Target, a response regulator receiver domain-containing protein from Dinghuibacter: MQNKIQIAIIDDDKIFQLITNKTLNTIDLVGHIWQFYNGEEALMYLQDHAAQPDALPDIILLDINMPVVDGWTFLKDYFPLHSQLSKPISIHMVSSSIDPKDIERATGTPLVQEYIIKPITKDKILDVIRQKMEQLEA

Starting design, a 94-residue minibinder: HQSDEDLDPLIADLYRVYQQFRKAGDEEGIELAEELIVAILNGSSADRLLRLYRRLRRYYRRHRHSRRYRSMRRYAYRFFRRFRRWFRRYRRHH

Predicted complex (target, then binder):
Amino acid sequence: MQNKIQIAIIDDDKIFQLITNKTLNTIDLVGHIWQFYNGEEALMYLQDHAAQPDALPDIILLDINMPVVDGWTFLKDYFPLHSQLSKPISIHMVSSSIDPKDIERATGTPLVQEYIIKPITKDKILDVIRQKMEQLEA
Amino acid sequence: HQSDEDLDPLIADLYRVYQQFRKAGDEEGIELAEELIVAILNGSSADRLLRLYRRLRRYYRRHRHSRRYRSMRRYAYRFFRRFRRWFRRYRRHH
């Protein structure tokens, strides 16, 4: 039984990556942290490790505005992959966009658990982790 | 200890300032905000933090009347106030 939550951050913003990684490292409930700086890098990793649950994140924090493969393109390409993964992964979108169209689109996407406006606080990260732990208990 | 509770909102406000510089394509503002964020998170010396803070504050003051930075003003002033409060305690330990 896994005691810690594994998290991936998919975001091209190196400062957001730094802030979020530092925050995650202060949380005892967090295990391994993957940092992907673009959507393509993340998709390749997930594909390569689909059958290895210990090498997969439990939670993905996904940015929208990234070069090459943005968050929406990531979700499109992730959709056929997700059924092949050896464990369920919860995707939380974390974006600086307050555009109602982005929020509505995220709400209408079944694979997306939540849309979070940047910056993300420690309290919100704890809430995200606790939500996942409750899902795993159920 | 109060440092962790004070640090989260401090970094949040500075990150919002950083994001506004990014939106504006203001490379000097981006670098100043980045350098200060990194220095705070890495526990840099009090002297280095103060120098970086002053450089950012001076840069902001020169550009605060720009139409591009209207939305940044609230976050910048709140960051400056929070930094001074946080830094007083930081200086005693660093």

The target's site combined a helical hydrophobic patch (Ile15, Phe16, Leu18, Ile19), nearby helical lysines (Lys14, Lys22, Lys122) and loop residues (Asp13, Ser96, Lys118, Pro119, Thr121). The binder faced it with helix 1, bearing positions 8 to 22, and helix 2, bearing positions 34 to 42. Every structure and outcome here came from prediction, and binding was never measured.

Each candidate was built on the current lead, initially the starting design, and its changes were kept only if it took over. Residues belong to the binder unless identified as the target's.

## Candidate 1: Y15I and L41I

Tyr15 hydrogen-bonded to target Asp13 and lay against target Ile15, Phe16, Ile19, Lys118 and Pro119. Leu41 covered target Leu18 and Ile19. The predicted call was reduced binding.

The smaller side chain at 15 reached only target Ile15 and Ile19, while Ile41 traded target Leu18 for Lys22. Ile11 and Ile37 also lost target Ile19, suggesting looser packing overall.

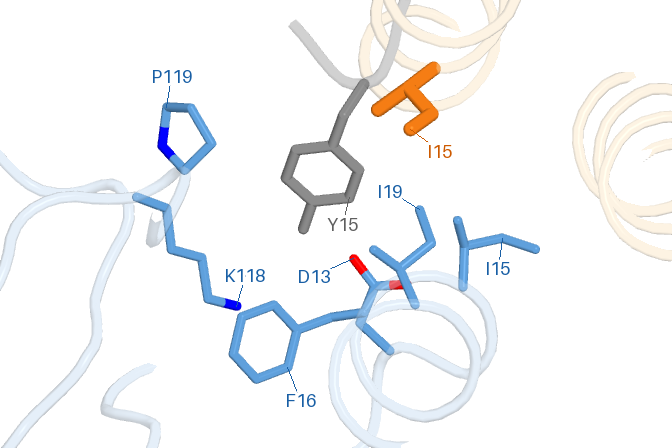
Y15I beside target Asp13, Ile15, Phe16, Ile19, Lys118 and Pro119, with the old side chain gray, the new one orange and target residues blue. Only one of the repeated predictions is pictured each time, with dashes for its possible hydrogen bonds; the description keeps to bonds found in a majority of the models.

## Candidate 2: Y15F and E34D

Tyr15 offered its hydroxyl to target Asp13, and Glu34 rested on target Ile15. Changing both weakened predicted binding.

Phe15 kept the ring's packing without the hydrogen bond. Asp34 still touched target Ile15 and formed a salt bridge with target Lys14. The lost bond or the shorter acid could have been responsible.

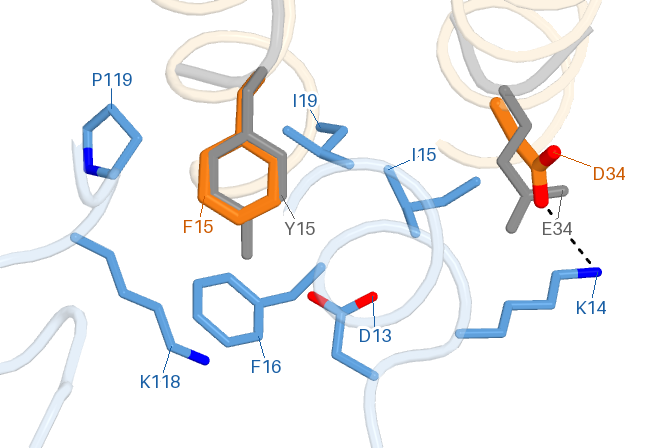
Y15F and E34D with target Asp13, Lys14, Ile15 and Phe16.

## Candidate 3: I11V and V38Y

Ile11 touched target Ile19, while Val38 only grazed target Ile15 and Leu18. With these changes included, the binder was expected to underperform the current lead.

Val11 kept its contact, Tyr38 settled against target Leu18, and Asn42 gained a hydrogen bond to target Lys22. These contacts did not explain the decline.

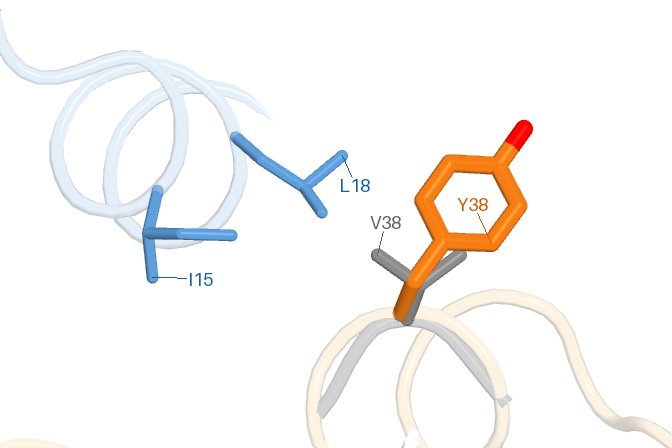
V38Y near target Ile15 and Leu18.

## Candidate 4: Y18W and N42D

Tyr18 lay against target Asp13 and Ile15, hydrogen-bonding to the aspartate. Asn42 brushed target Lys22. In the model, this pair lowered affinity.

Trp18 packed similarly but lacked the bond, and Asp42 paired with target Lys22. Gln19 switched its hydrogen bond from target Asp13 to Ser96, and Arg22 lost its salt bridge to target Asp12. Disruption around the acidic loop perhaps outweighed the new charge pair.

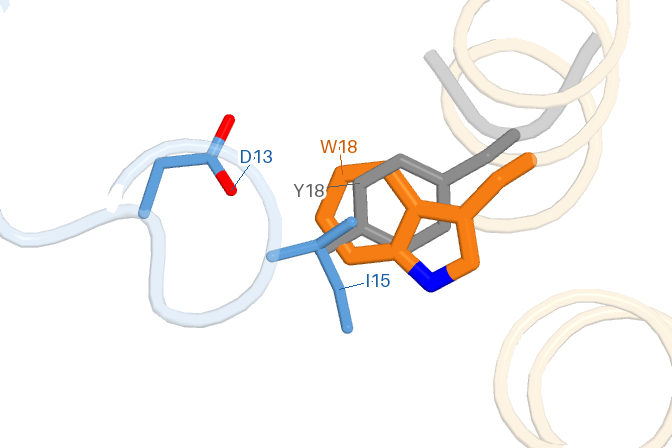
Y18W next to target Asp13 and Ile15.

## Candidate 5: Y15E and L41F

Tyr15 spanned the target's hydrophobic patch and loops, and Leu41 sat on target Leu18 and Ile19. Against the current lead, the computed outcome was negative for binding.

Glu15 touched only target Ile19 and Pro119, whereas Phe41 kept leucine's contacts and added target Lys22. Replacing a ring with an acid, near both hydrophobic groups and target Asp13, was the likelier cost.

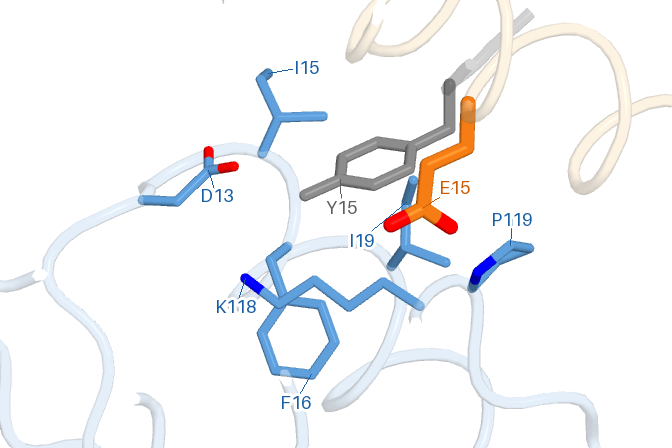
Y15E among target Asp13, Ile15, Phe16, Ile19 and Pro119.

## Candidate 6: E34L and V38A

Glu34 leaned on target Ile15, and Val38 skimmed target Ile15 and Leu18. The pair seemed to hurt predicted binding severely.

No reliable bound arrangement emerged, leaving no contacts to interpret and no way to separate the changes.

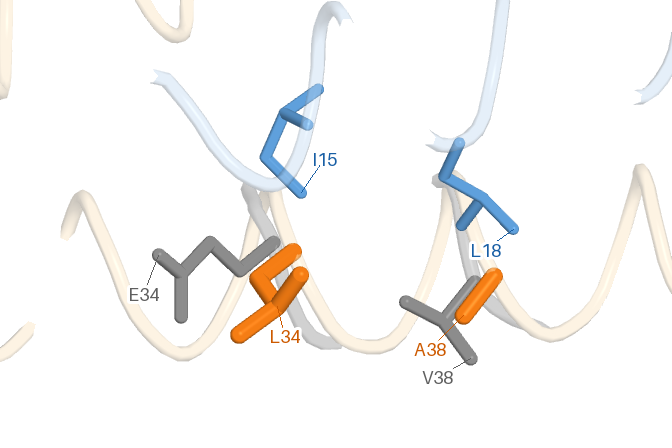
E34L and V38A with target Ile15 and Leu18.

## Candidate 7: R22G and E34R

Arg22 formed salt bridges with target Asp12 and Asp13, while Glu34 touched target Ile15. Here the prediction was reduced binding.

Gly22 made no lasting contact, and both Tyr18 and Gln19 let go of target Asp13. Arg34 still reached target Ile15. The acidic loop probably missed its positive partner, though reversing the charge near target Lys14 may also have mattered.

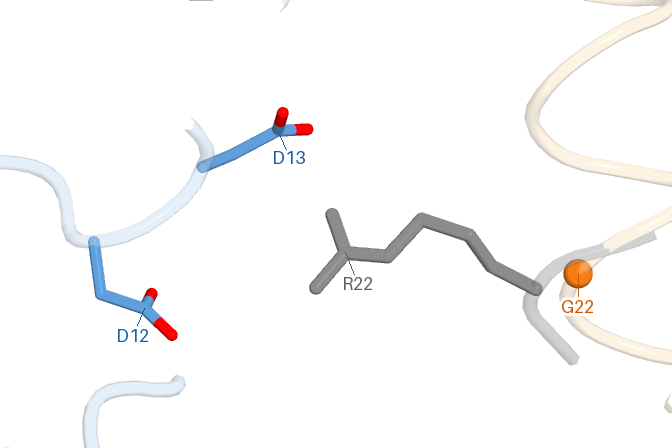
R22G opposite target Asp12 and Asp13.

## Candidate 8: D8E and R22K

Asp8 scarcely reached target Lys122, and Arg22 engaged target Asp12 and Asp13. These changes improved predicted binding, and the candidate became the current lead.

Glu8, one carbon longer, packed against target Thr121 and hydrogen-bonded to the backbone of target Lys122. Lys22 kept the salt bridge to target Asp13 alone, and Gln19 gained a bond to target Ser96. The extra reach at 8 plausibly helped, but neither change was tested separately.

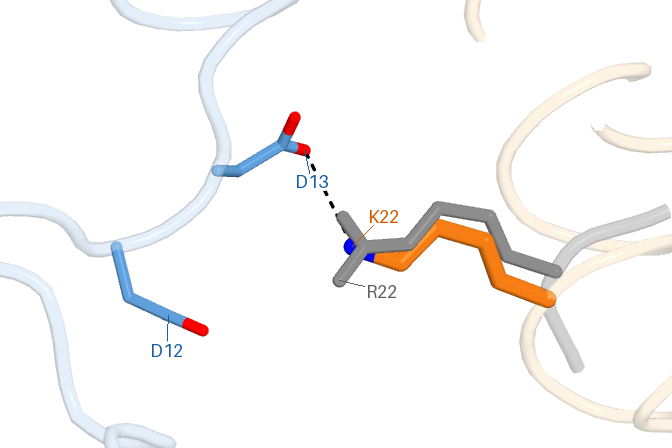
R22K facing target Asp12 and Asp13.

## Candidate 9: A12Y and R16V

Ala12 grazed target Pro119, and Arg16 lay against it. With both replaced, the binder was expected to track the current lead closely, and the lead stayed.

Tyr12 picked up target Pro119 as Val16 lost it, so one contact may simply have replaced the other.

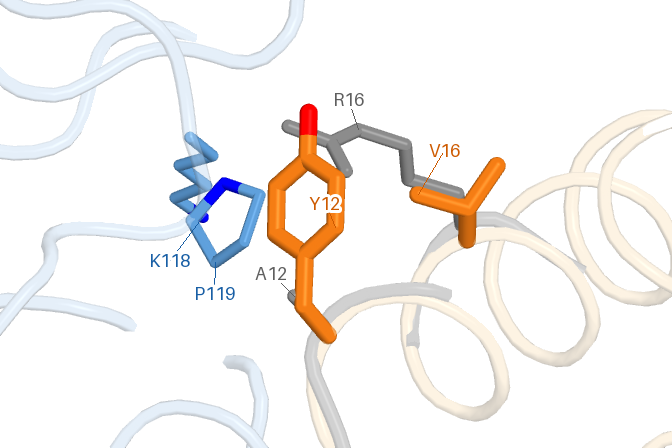
A12Y and R16V near target Lys118 and Pro119.

## Candidate 10: Q2L and I11V

Gln2 had no consistent target contact, while Ile11 touched target Ile19. The pair left modelled affinity essentially unchanged and was not kept.

Leu2 made no steady contact either, and Val11 still reached target Ile19. Valine's apparent harmlessness pointed toward V38Y as the trouble in candidate 3, although the lead had since changed.

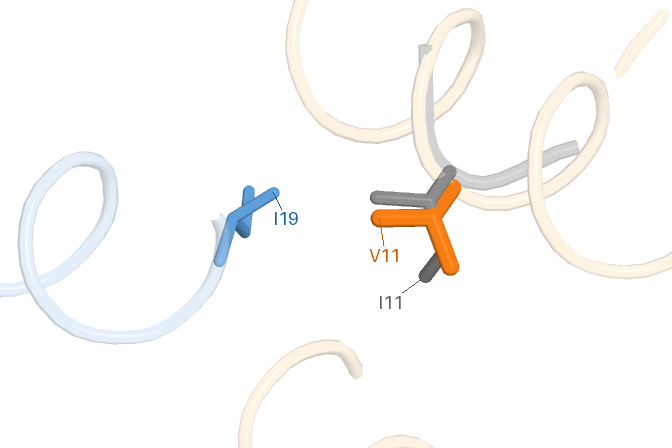
I11V beside target Ile19.

## Candidate 11: Y18G and L41V

Tyr18 held target Asp13 and Ile15, and Leu41 covered target Leu18 and Ile19. The computed effect on binding was negative.

Gly18 lost both partners, and Val41 exchanged target Ile19 for Lys22. Glu34 also lost a salt bridge to target Lys14 that was present in the current lead. Shrinking both side chains probably left the hydrophobic patch poorly covered.

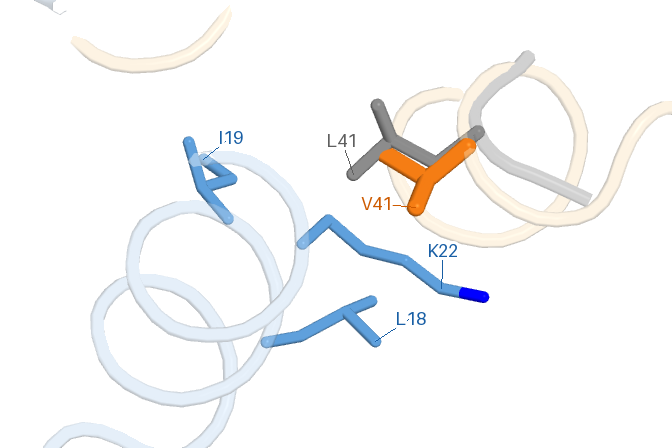
L41V with target Leu18, Ile19 and Lys22.

## Candidate 12: Y15E and E34L

Tyr15 made its broad central contacts, while Glu34 paired with target Lys14 and touched target Ile15. In the prediction, this combination seemed to damage binding badly.

The binder found no dependable placement. Losing an aromatic anchor and a salt bridge together was a plausible cause.

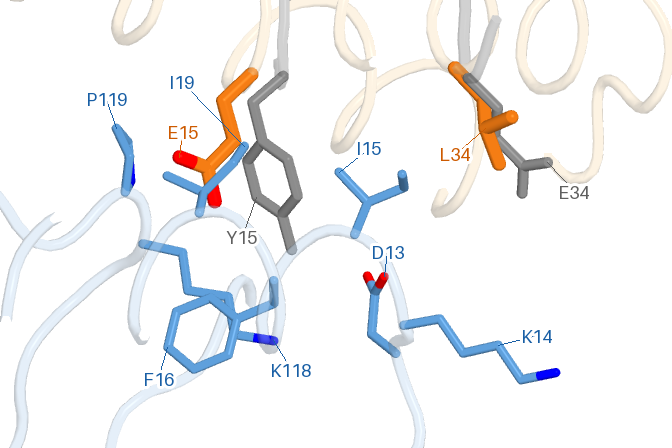
Y15E and E34L around target Asp13, Lys14, Ile15 and Phe16.

## Candidate 13: Y15F and V38T

Tyr15 still hydrogen-bonded to target Asp13, and Val38 lightly touched target Ile15 and Leu18. The predicted call was enhanced binding, making this the current lead.

Phe15 preserved all the ring's packing, and Thr38, similar in size to valine, rested on target Leu18. The tyrosine hydroxyl thus appeared dispensable, casting suspicion on E34D in candidate 2. Which change supplied the gain remained unresolved.

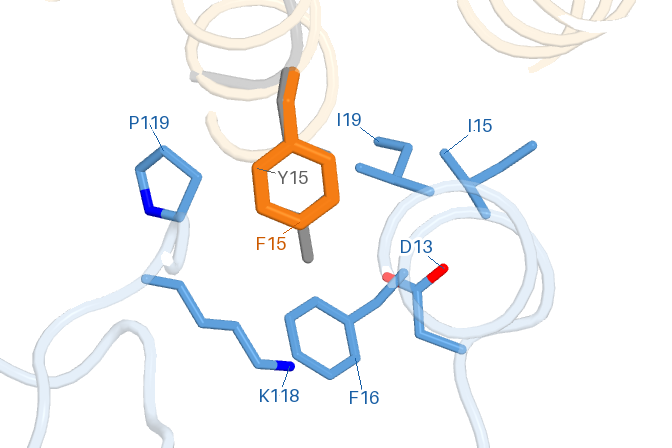
Y15F among target Asp13, Ile15, Phe16, Ile19, Lys118 and Pro119.

## Candidate 14: E8H and F15W

Glu8 engaged target Thr121 and the backbone of target Lys122, while Phe15 lay between the target's helix and loop. These changes greatly weakened predicted binding.

His8 kept target Thr121 but lost the backbone bond. Trp15 gave up target Ile19 and pressed against target Asp13, suggesting that the larger ring fitted poorly. Either change could have contributed.

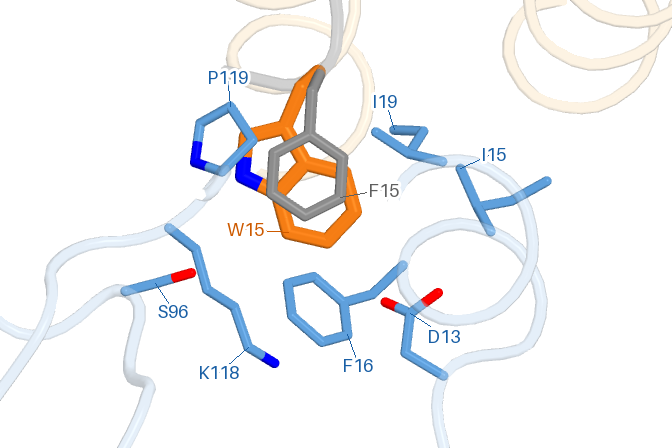
F15W with target Asp13, Ile15, Phe16, Ile19 and Pro119.

## Candidate 15: E8Q and L41R

Glu8 touched target Thr121 and bonded to the target's Lys122 backbone, and Leu41 covered target Leu18 and Ile19. Carrying both changes, the binder was expected to fall far behind the current lead.

Gln8 merely touched target Lys122. Arg41 left target Ile19, lying against target Leu18 and Lys22. Removing an acid and adding a base, each beside a target lysine, probably made the electrostatics less favorable.

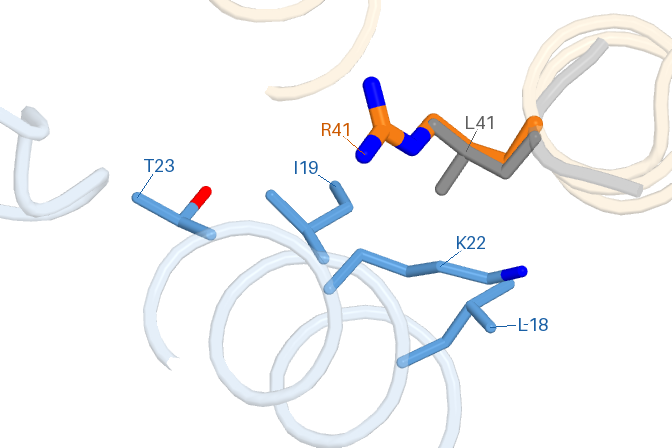
L41R near target Leu18, Ile19 and Lys22.

## Candidate 16: Y18L and E34H

Tyr18 bonded to target Asp13, Glu34 paired with target Lys14, and both flanked target Ile15. Replacing them sharply lowered modelled affinity.

No trustworthy complex was obtained. Leucine cannot make tyrosine's hydrogen bond and histidine lacks the negative charge, so both polar anchors were presumably gone.

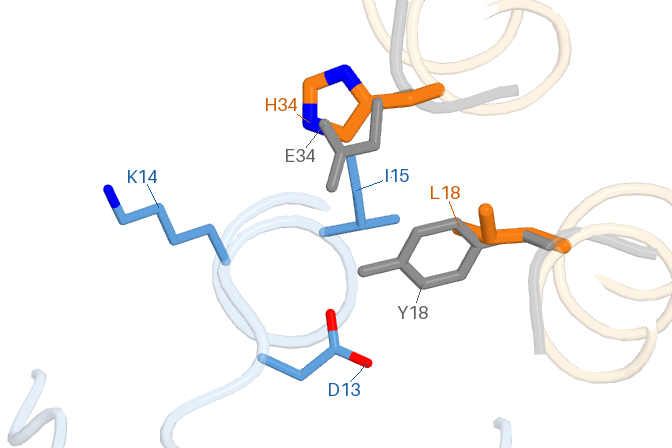
Y18L and E34H with target Asp13, Lys14 and Ile15.

## Candidate 17: E34W and L41Q

Glu34 engaged target Lys14 and Ile15, and Leu41 engaged target Leu18 and Ile19. Relative to the current lead, the computed outcome was strongly negative for binding.

The binder's position was again uncertain. Every such case involved an uncharged replacement for Glu34, hinting that this residue helped set the orientation, though it was never changed alone.

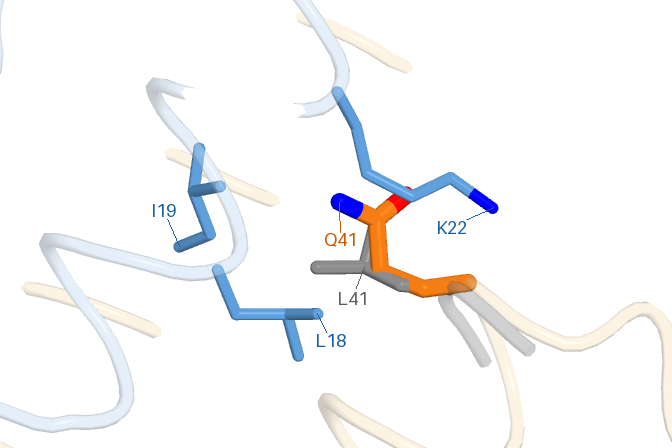
L41Q beside target Leu18, Ile19 and Lys22.

## Candidate 18: R16Q and K22Q

Arg16 now only brushed target Pro119, and Lys22 formed a salt bridge with target Asp13. The two glutamines seemed to hurt predicted binding.

Gln16 gained a hydrogen bond to the backbone of target Lys118, while Gln22 made a neutral hydrogen bond to target Asp13. Since position 16 had tolerated valine, the lost charge at 22 was the likelier cause.

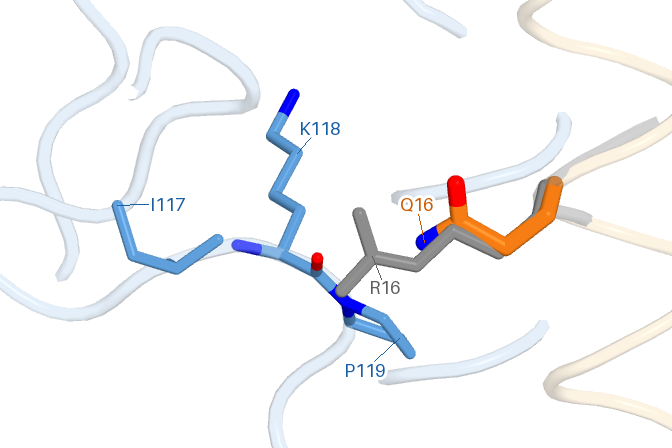
R16Q near target Ile117, Lys118 and Pro119.

## Candidate 19: I37T and N42L

Ile37 sat on target Ile15 and Ile19, and Asn42 barely reached target Lys22. The prediction came back as reduced binding.

Thr37 kept both partners, Leu42 remained peripheral, and the backbone of Leu41 gained a hydrogen bond to target Lys22. The contacts offered no clear explanation, although threonine may have matched two isoleucines less well.

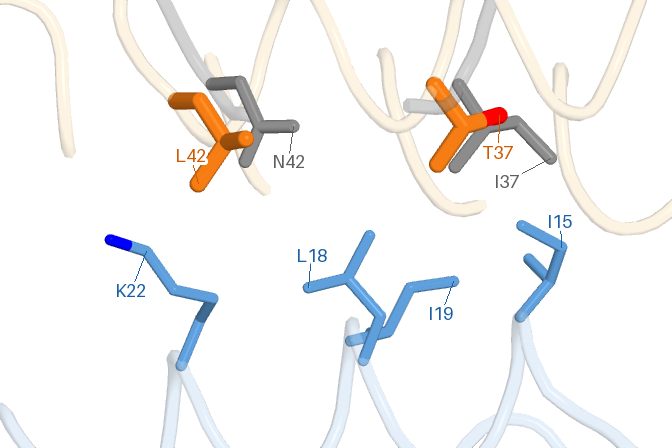
I37T and N42L with target Ile15, Leu18, Ile19 and Lys22.

## The resulting design

Candidate 13 was the best overall, carrying D8E, Y15F, R22K and V38T. It had a confidently modelled interface and was predicted to bind better than the start.

Its sequence: HQSDEDLEPLIADLFRVYQQFKKAGDEEGIELAEELITAILNGSSADRLLRLYRRLRRYYRRHRHSRRYRSMRRYAYRFFRRFRRWFRRYRRHH

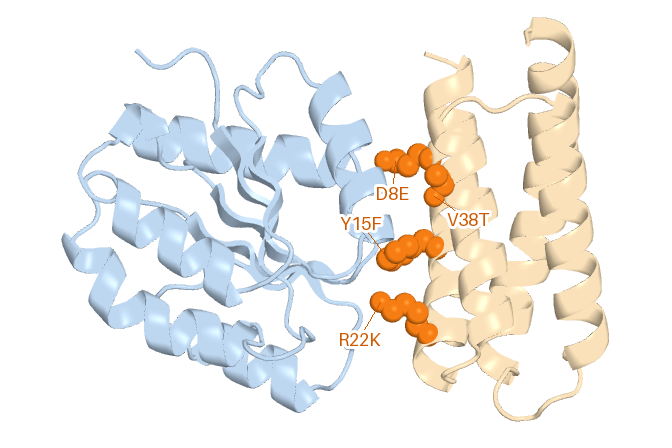
The whole final complex, with the target pale blue, the binder pale orange and side chains differing from the start as orange spheres.

Although changes always came in pairs, the predictions favored a hydrophobic center with polar anchors around it. The center was a phenylalanine or tyrosine ring at 15, supported by Ile37, Leu41 and isoleucine or valine at 11, together covering target Ile15, Phe16, Leu18 and Ile19. Compact threonine suited position 38.

Around that center, the predictions favored Tyr18 and a positive residue at 22 for target Asp13, Glu34 for target Lys14, and Glu8 for target Thr121 and Lys122. Positions 2, 12 and 16 looked more permissive. They argued against nonaromatic residues or tryptophan at 15, polar residues at 37 or 41, removing the charge at 8 or 22, and replacing Tyr18, Leu41 or especially Glu34.